Scientist: The target is a cyclic nucleotide-binding domain-containing protein from Actinomycetota: MADSFFSMFTPAEIAKISAAGTRVTLPEGWAPIGERTAADKAYIILSGEVSVRQHGQEIARLGEGDIMGEAALVRRSLRTASIVALTPLELIHFTDAAIERLSIEMPSFHDALEAVARERFPSEPGDQ

The starting nanobody, numbered sequentially along its chain, is: EVQLVESGGGLVQAGGSLRLSCVASGITDELFVMAWYRQPPGNERDWVATIFGGVKFYADSVKGRFTVSRDNAKNTLYLQMNSLEPEDTATYYCWDGDSNIWGQGTLVTVSS

Backbone model:
């Protein structure tokens, strides 16, 4: 059974992951990730809730402790869904470069990203 | 420089409750990742709980009994400990992940 993304990490690892990103806030109704856009960032939700949508239809909700935007980065593909804030959000924003650096320095981080992406989008390996 | 001072420890009977506080001072950057650890007598230091923004994590041994929280206006981290057991006897330490600074600890003794 999968817990939050961060249940796989020690506090020291969480601090390193946090330091690699930038804290940002977004208002309710904003869309930090758009369907069919280039994979260049990911976010971790610190506070609030988002709606995950395909073609305007809500297919899931994510909340505190969840990572988003990870599938496109792991698979180096376009975004498979858009994400819209349902509440005001506190997030950590990670650039593509930050994710790459973390994955090199902390192999467990890369493994965790792949696990989440596989769980949320259980398509065949290599599929878009 | 960041300094952390824990308080609220003491002697309590099994089944009782205590609330620990950790007051941070000397802050030059925002405190973001903080944690509680504990060191039982004669043993190694164990992780207890982490707060990361609004996100909270707990060791299996304390889930459902302990709650970590933070009051940013007071630069204070809390640990509410309920349903205490003798196995919770330890010195409790506050840790700031951003600066890697530890507090001096506060002793909790749970008698049977």
């Amino acid at each position: 059974m999968a817990d939050s993304f961060f249940s796989m990490f020690t506090p020291a690892e969480i601090a390193k992951i946090s330091a690699a990103g930038t804290r940002v806030t977004l208002p309710e109704g904003w869309a930090p990730i758009g369907e069919r856009t280039a994979a260049d960032k990911a976010y971790i939700i610190l506070s609030g809730e988002v709606s995950v949508r395909q073609h305007g239809q809500e297919i899931a909700r994510l909340g505190e402790g969840d990572i988003m935007g990870e599938a496109a980065l792991v698979r180096r593909s376009l975004r498979t869904a858009s994400i819209v804030a349902l509440t005001p959000l506190e997030l950590i924003h990670f650039t593509d470069a930050a994710i790459e650096r973390l994955s090199i320095e902390m192999p467990s981080f890369h493994d965790a990203l792949e696990a989440v992406a596989r769980e949320r989008f259980p398509s065949e390996p290599g599929d878009q | 420089e960041v300094q952390l001072v824990e308080s609220g420890g003491g002697l309590v009977q099994a089944g009782g409750s205590l609330r620990l506080s950790c007051v941070a001072s000397g802050i030059t950057d925002e405190l973001f990742v903080m944690a509680w650890y504990r060191q039982p007598p004669g043993n190694e230091r164990d992780w207890v709980a982490t707060i990361f923004g609004g996100v909270k994590f707990y060791a299996d041994s304390v889930k459902g009994r302990f709650t970590v929280s933070r009051d940013n206006a007071k630069n204070t981290l809390y640990l509410q400990m309920n349903s205490l057991e003798p196995e919770d006897t330890a010195t409790y330490y506050c840790w700031d992940g951003d600066s890697n600074i530890w507090g001096q600890g506060t002793l909790v003794t749970v008698s049977s």

Colleague: All structures and binding outcomes here are computed predictions, not measurements.

Scientist: One design has leucine in place of Phe32, phenylalanine in place of Val33, and methionine in place of both Phe52 and Trp95. The originals cover target residues including Leu46, Ile14, Phe6 and Pro11. Is the target held more firmly?

Colleague: No, less firmly, in the prediction. No reliable binding pose emerges, and no single edit can be blamed. The starting sequence remains our template, the best design so far.

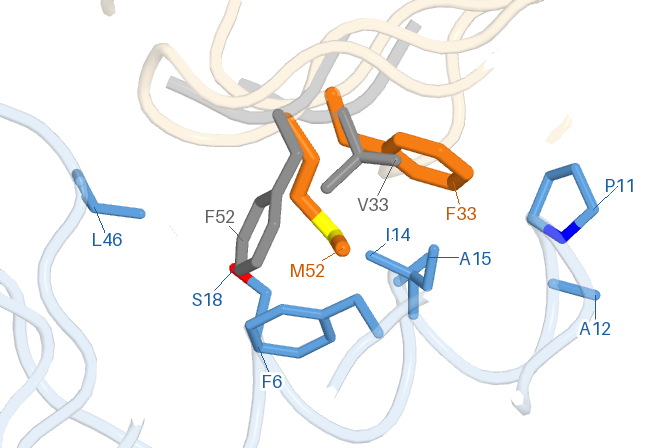
Met52 and Phe33 overlaid on the template's pose near target Phe6, Ile14 and Ala15, with old side chains gray, new ones orange and target residues blue. The close-ups each come from a single predicted structure, whose polar contacts are dashed; the discussion ignores those that don't recur across predictions.

Scientist: Take isoleucine in place of Val33, asparagine in place of Thr50, leucine in place of Gly54 and tyrosine in place of Gly97. Val33 rests on target Ile14 and Ala15; the others graze the target. Is binding tighter?

Colleague: No, predicted binding is weaker, with an uncertain pose. The added bulk may not fit.

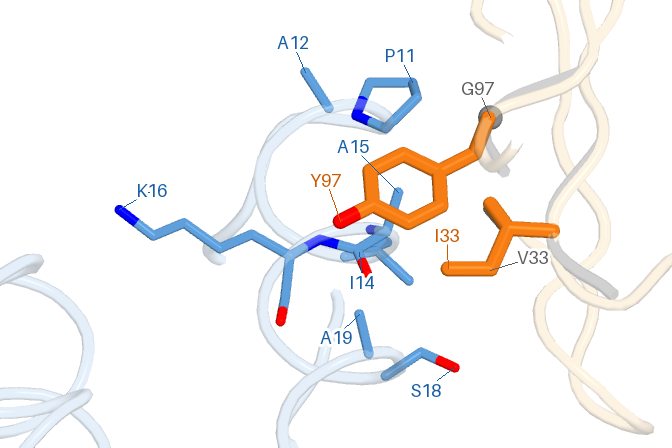
Tyr97 and Ile33 overlaid on the template's pose near target Ile14 and Ala15.

Scientist: Binder Phe32, in CDR1, lies against target Ser18, Arg23, Leu46 and Ile92. Would isoleucine in its place hurt the grip?

Colleague: No, the predicted grip improves greatly, making this the template. Ile32 only brushes target Ser18, Arg23 and Leu46, while binder Phe57 gains target Ser7 and binder Val55 leaves target Leu46. These contacts don't readily explain the gain.

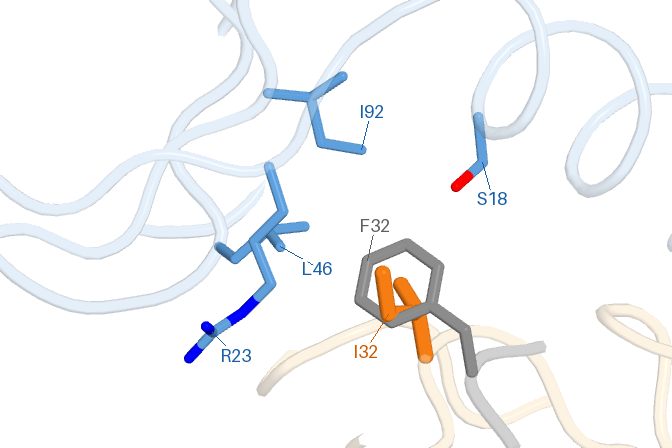
Ile32 replacing phenylalanine near target Ser18, Arg23, Leu46 and Ile92.

Scientist: Now consider phenylalanine in place of that Ile32, with leucine in place of Phe57, which covers target Phe6, Ser7 and Ile14 from CDR2. Does affinity go up or down?

Colleague: Up, as modelled, and this becomes the template. Phe32 recovers its contacts, Leu57 keeps only target Phe6, and binder Tyr37 reaches target Pro11. Leu57 is now the sole difference from the start, so it earns the gain over that sequence. Perhaps a smaller hydrophobic group lets the surfaces settle together.

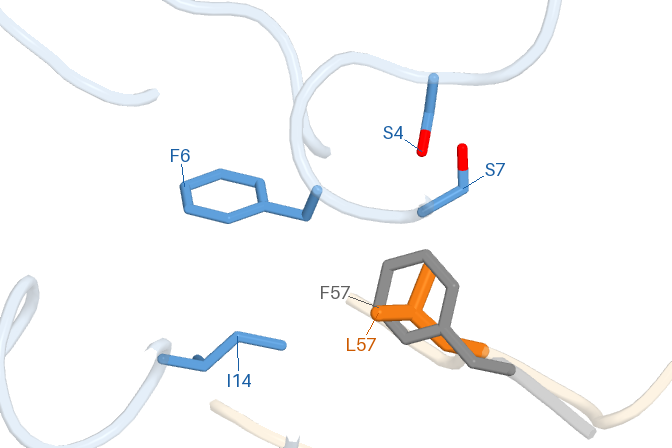
Leu57 replacing phenylalanine near target Phe6, Ser7 and Ile14.

Scientist: Next come isoleucine in place of Phe52, arginine in place of both Gly54 and Ser99, and aspartate in place of Asn100. Phe52 touches target Phe6, Ile14 and Leu46, Gly54 hydrogen-bonds to that leucine backbone to backbone, and the others make no lasting contact. Is the hold firmer?

Colleague: No, it's predicted to be about as firm, so the template stays. Ile52 keeps target Phe6 and Ile14, while Arg54 loses the hydrogen bond. Gains and losses may cancel.

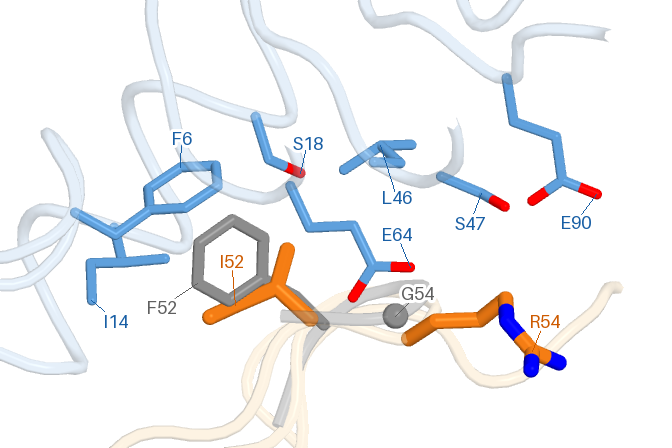
Ile52 and Arg54 near target Phe6, Ile14 and Leu46.

Scientist: Binder Gly97, in CDR3, just grazes target Ala15. Does tryptophan in its place bind more tightly?

Colleague: No, predicted binding is far weaker, with no dependable pose. There is probably too little room beside that target helix.

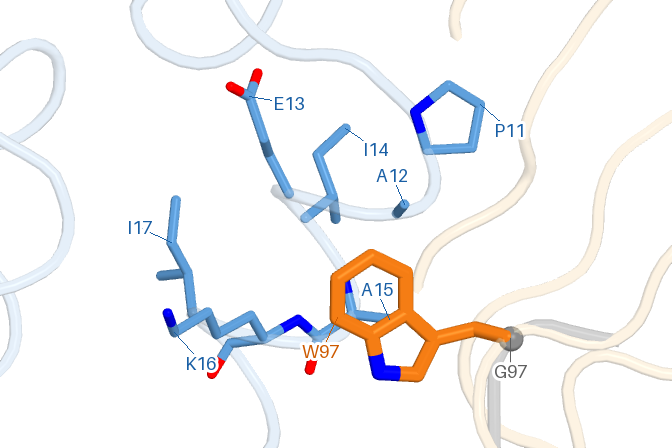
Trp97 overlaid on the template's pose near target Ala12 and Ala15.

Scientist: Would phenylalanine in place of the same Gly97 hurt?

Colleague: Yes, it's expected to weaken binding greatly. The ring reaches target Ala12 and Ala15, but binder Val33, Tyr37 and Trp95 lose target Ile14, Pro11 and Ala12, respectively. It seems to wedge its neighbors away.

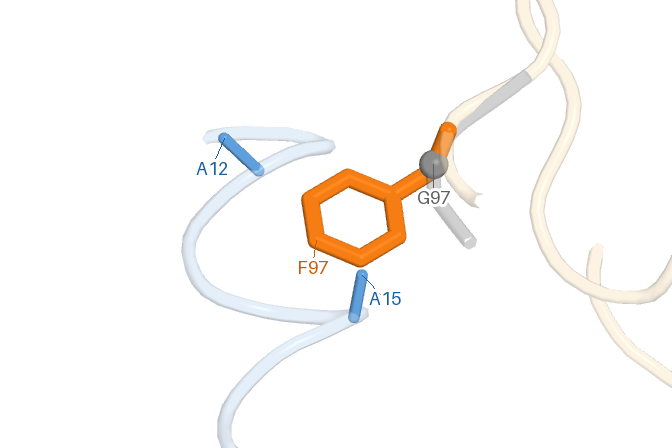
Phe97 replacing glycine beside target Ala12 and Ala15.

Scientist: What about tryptophan in place of Val33, which meets target Ile14 and Ala15, and lysine in place of the hydrogen-bonding Gly54? Up or down?

Colleague: Far down, in the prediction, and the pose is unresolved. Crowding at the helix or a disturbed backbone bond could be responsible.

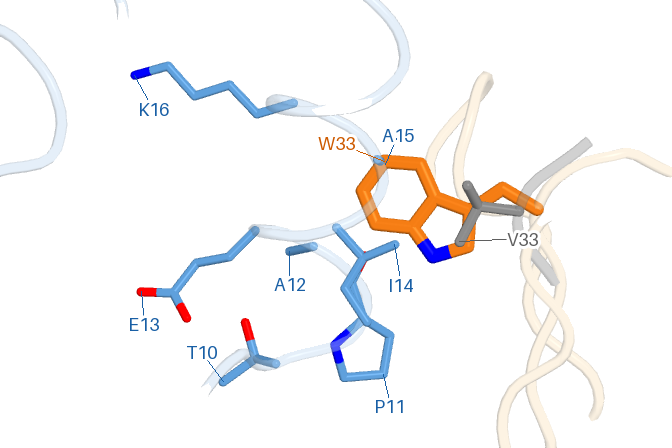
Trp33 overlaid on the template's pose near target Ile14 and Ala15.

Scientist: Does arginine in place of Leu31, which has no stable contact, plus serine in place of Gly54, bonded to target Leu46, give a firmer hold?

Colleague: No, the modelled hold is less firm. Arg31 finds no partner, and Ser54 skims target Leu46, Ser47 and Glu64 without the backbone bond. Glycine may permit a backbone shape that bond needs, though the edits aren't separated.

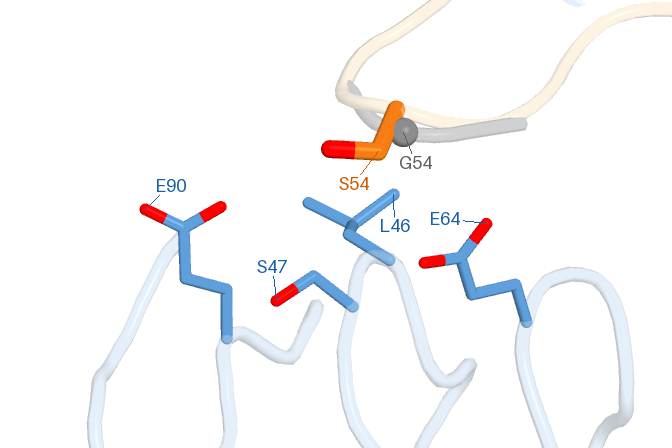
Ser54 replacing glycine near target Leu46, Ser47 and Glu64.

Scientist: Another design has asparagine in place of Gly53, which brushes target Leu46, and aspartate in place of Trp95, which lies on target Pro11 and Ala12. Is it tighter?

Colleague: No, predicted binding is much weaker. Asn53 hydrogen-bonds to target Glu90 and the Leu46 backbone, but Asp95 hardly reaches Pro11. Binder Gly54 loses its backbone bond, and binder Glu30 its salt bridge to target Arg23. The new polar contacts apparently can't repay those losses.

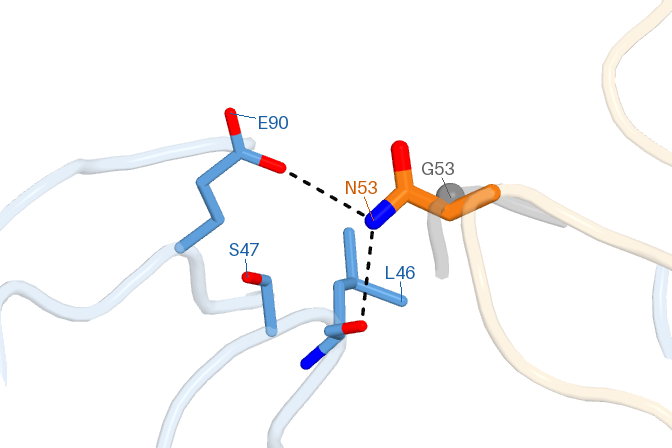
Asn53 replacing glycine near target Leu46 and Glu90.

Scientist: Would histidine in place of Val33, against target Ile14 and Ala15, hurt the grip?

Colleague: Yes, severely, by prediction. His33 keeps both and adds target Pro11, but binder Phe32 loses target Ser18 and Ile92, and binder Trp95 loses target Ala12. A polar ring probably suits this nonpolar patch poorly.

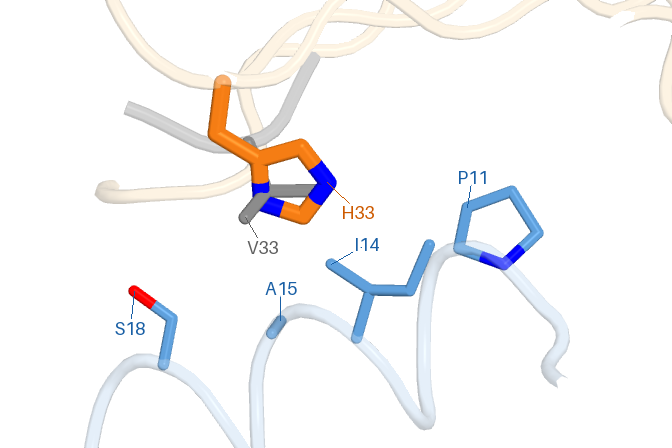
His33 replacing valine near target Pro11, Ile14 and Ala15.

Scientist: Consider glycine in place of Asp29, leucine in place of Val33, valine in place of Thr50 and isoleucine in place of Phe52. Asp29 has no lasting contact, Thr50 skims target Pro11 and Ile14, and Val33 and Phe52 both touch that Ile14. Which way does affinity move?

Colleague: Up, as computed, and all four edits enter the template. Leu33 holds target Ile14 and Ala15, Val50 settles on Pro11, Ile52 touches only Phe6, and Gly29 stays clear. Trading threonine's hydroxyl for a methyl plausibly suits proline's nonpolar ring, but the credit can't be divided from this design.

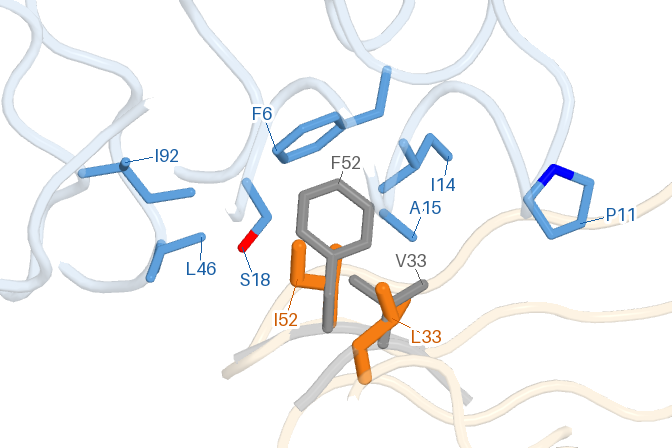
Ile52 and Leu33 near target Phe6, Ile14 and Ala15.

Scientist: Suppose we have proline in place of Leu33 and tyrosine in place of Ile52, Gly54 and Val55. Val55 covers target Phe6, Leu46, Glu64 and Gly65; the others touch the helix, Phe6 and the Leu46 backbone. Is the target held more firmly?

Colleague: No, far less firmly, in the model. Tyr52 and Tyr55 hydrogen-bond to target Ser18 and Ser4, and Pro33 keeps the helix contacts. But the backbone bond goes, binder Phe32 leaves target Arg23 and Leu46, and binder Leu57 leaves target Phe6. The rings may displace the existing fit.

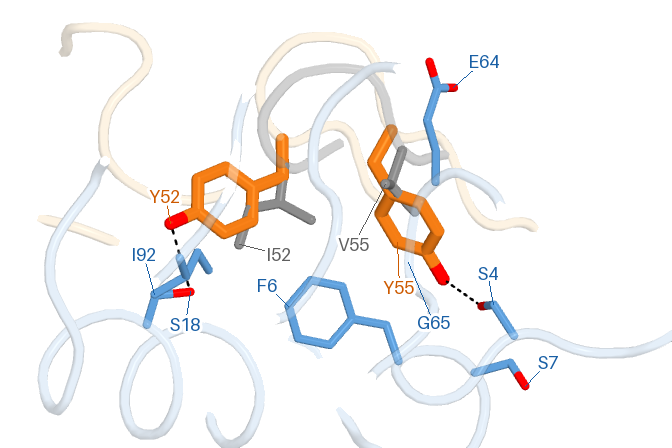
Tyr55 and Tyr52 near target Ser4, Phe6 and Ser18.

Scientist: Does phenylalanine in place of Ile52, which touches target Phe6, bind more tightly on its own?

Colleague: No, predicted binding is weaker. The ring adds target Ile14 and Leu46, while binder Leu57 loses target Ser7. So isoleucine is favored over phenylalanine in this template, despite touching less.

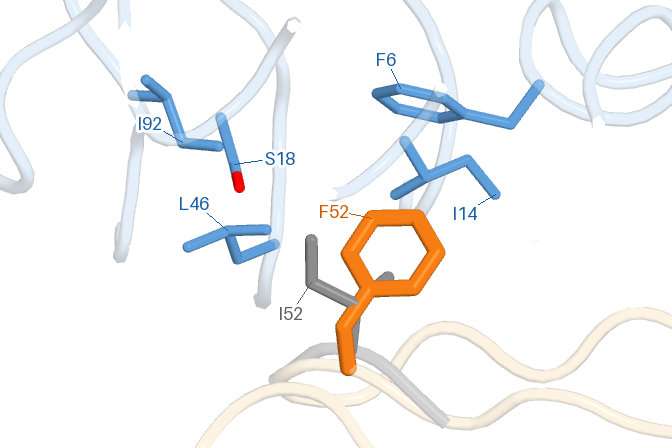
Phe52 replacing isoleucine near target Phe6, Ile14 and Leu46.

Scientist: Take tryptophan in place of Phe32, glutamine in place of Leu33, glycine in place of Ala35 and valine in place of Ile52. Ala35 has no stable contact; the rest meet target Arg23, Leu46, Ile14, Ala15 and Phe6. Would that hurt?

Colleague: Yes, predicted binding falls sharply, with no trustworthy pose. Polar glutamine against the nonpolar helix face is one possible cause.

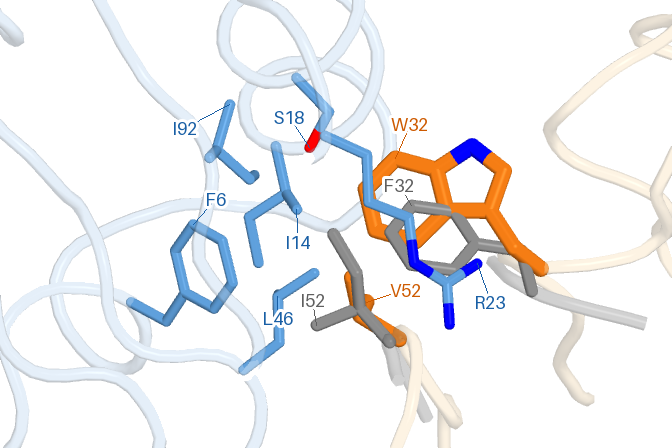
Trp32 and Val52 near target Phe6, Arg23 and Leu46.

Scientist: How about asparagine in place of Phe32, valine in place of Leu33, tryptophan in place of Val50 and phenylalanine in place of Trp95? The first two originals touch target Leu46 and Ile14, the other two Pro11. Up or down?

Colleague: Far down, by prediction, and the pose is unclear. Reshaping both sides of the proline's cradle may contribute, as may polarity at binder position 32.

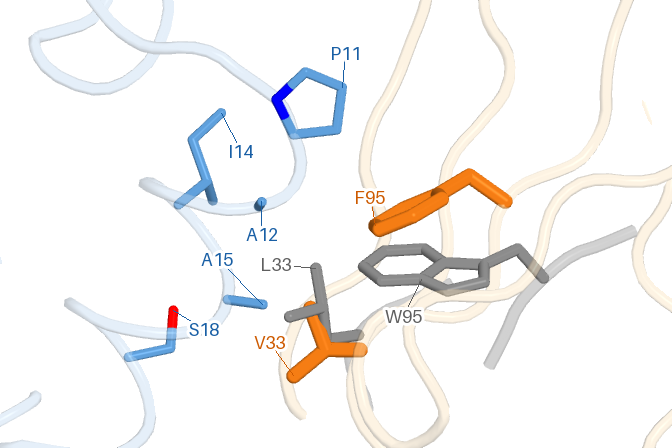
Phe95 and Val33 near target Pro11, Ile14 and Ala15.

Scientist: Now arginine in place of Phe32, glutamate in place of Val50, phenylalanine in place of Ile52 and tyrosine in place of Gly97. The originals meet target Arg23, Pro11, Phe6 and Ala15, respectively. Is the hold firmer?

Colleague: No, it's predicted to be far looser, without a convincing pose. Arg32 could repel target Arg23, Glu50 could bury a charge, and Tyr97 could crowd the helix.

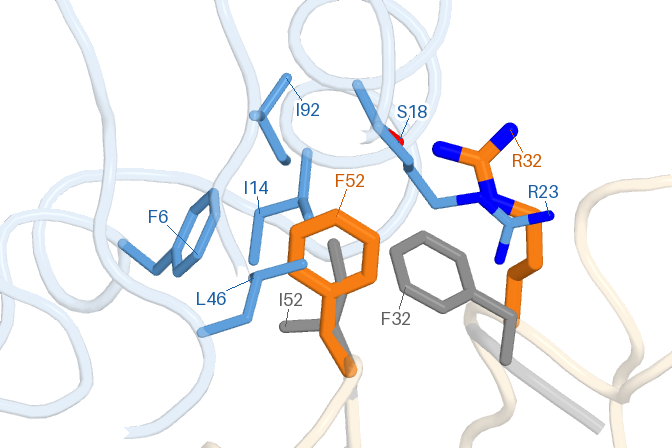
Phe52 and Arg32 overlaid on the template's pose near target Phe6, Arg23 and Leu46.

Scientist: Within CDR2, take serine in place of Val50, glycine in place of Ile52, isoleucine in place of Val55 and histidine in place of Leu57. Val50 touches target Pro11, and the rest surround Phe6. Is binding tighter?

Colleague: No, it's expected to be much weaker, and no pose is reliable. Stripping away so much hydrophobic surface is a likely reason.

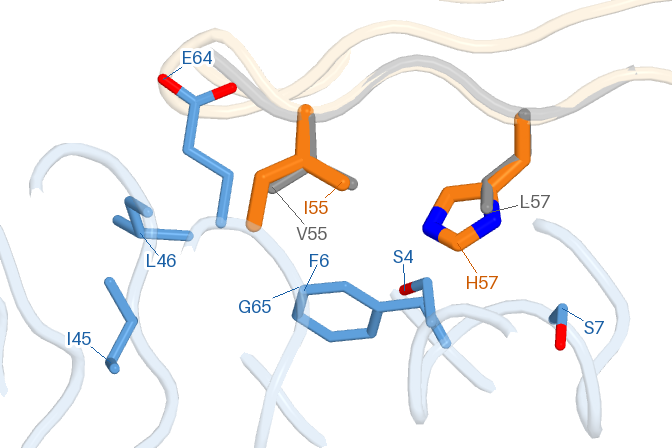
Ile55 and His57 overlaid on the template's pose near target Phe6, Ser7 and Glu64.

Scientist: Would tryptophan in place of Ile52, beside target Phe6, hurt the grip?

Colleague: No, predicted binding holds about steady, so the template stays. Trp52 spreads across target Phe6, Ile14, Ser18, Ile44, Leu46 and Ile92, and hydrogen-bonds to Ser18. That bond may offset a cost of fitting a ring here; size alone can't explain why phenylalanine fares worse.

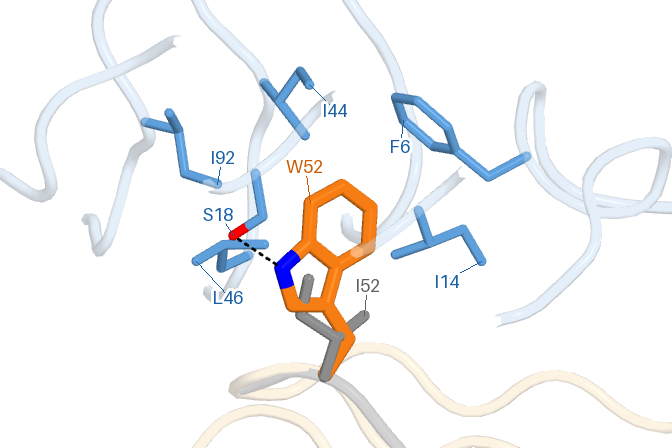
Trp52 replacing isoleucine near target Phe6, Ser18 and Leu46.

Scientist: Which design is best overall?

Colleague: The template carrying Gly29, Leu33, Val50, Ile52 and Leu57. It's predicted to bind far better than the start, with a confidently modelled interface: EVQLVESGGGLVQAGGSLRLSCVASGITGELFLMAWYRQPPGNERDWVAVIIGGVKLYADSVKGRFTVSRDNAKNTLYLQMNSLEPEDTATYYCWDGDSNIWGQGTLVTVSS

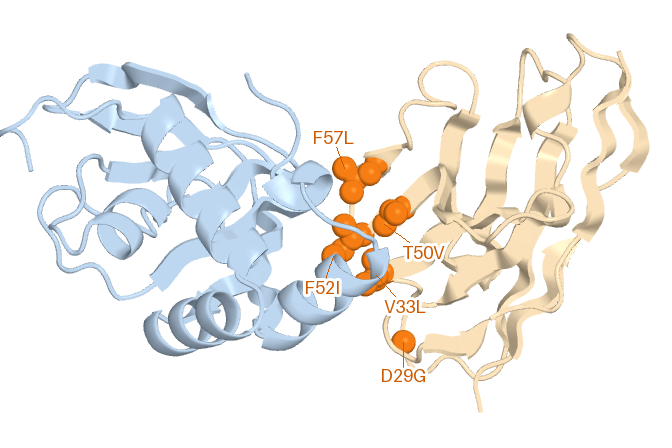
The final complex, with the target pale blue, the binder pale orange and side chains that differ from the start as orange spheres.

Scientist: What does this target want from a binder?

Colleague: The predictions favor a snug, mostly nonpolar surface. Binder Tyr37, Trp47, Val50 and Trp95 cradle target Pro11, while aliphatic Leu33 covers target Ile14 and Ala15. Medium-sized hydrophobic side chains at binder positions 52, 55 and 57 surround target Phe6, though tryptophan is tolerated at 52. Binder position 32, facing target Arg23 and Leu46, does well with phenylalanine or isoleucine. Glycine at binder 54 is the only residue tried there that shows the backbone bond to target Leu46.

The predictions disfavor aromatic rings at binder 97 and histidine at 33. On the less certain evidence of combined edits, they also disfavor polar or charged replacements in the nonpolar core. Extra contacts that displace existing ones are best avoided.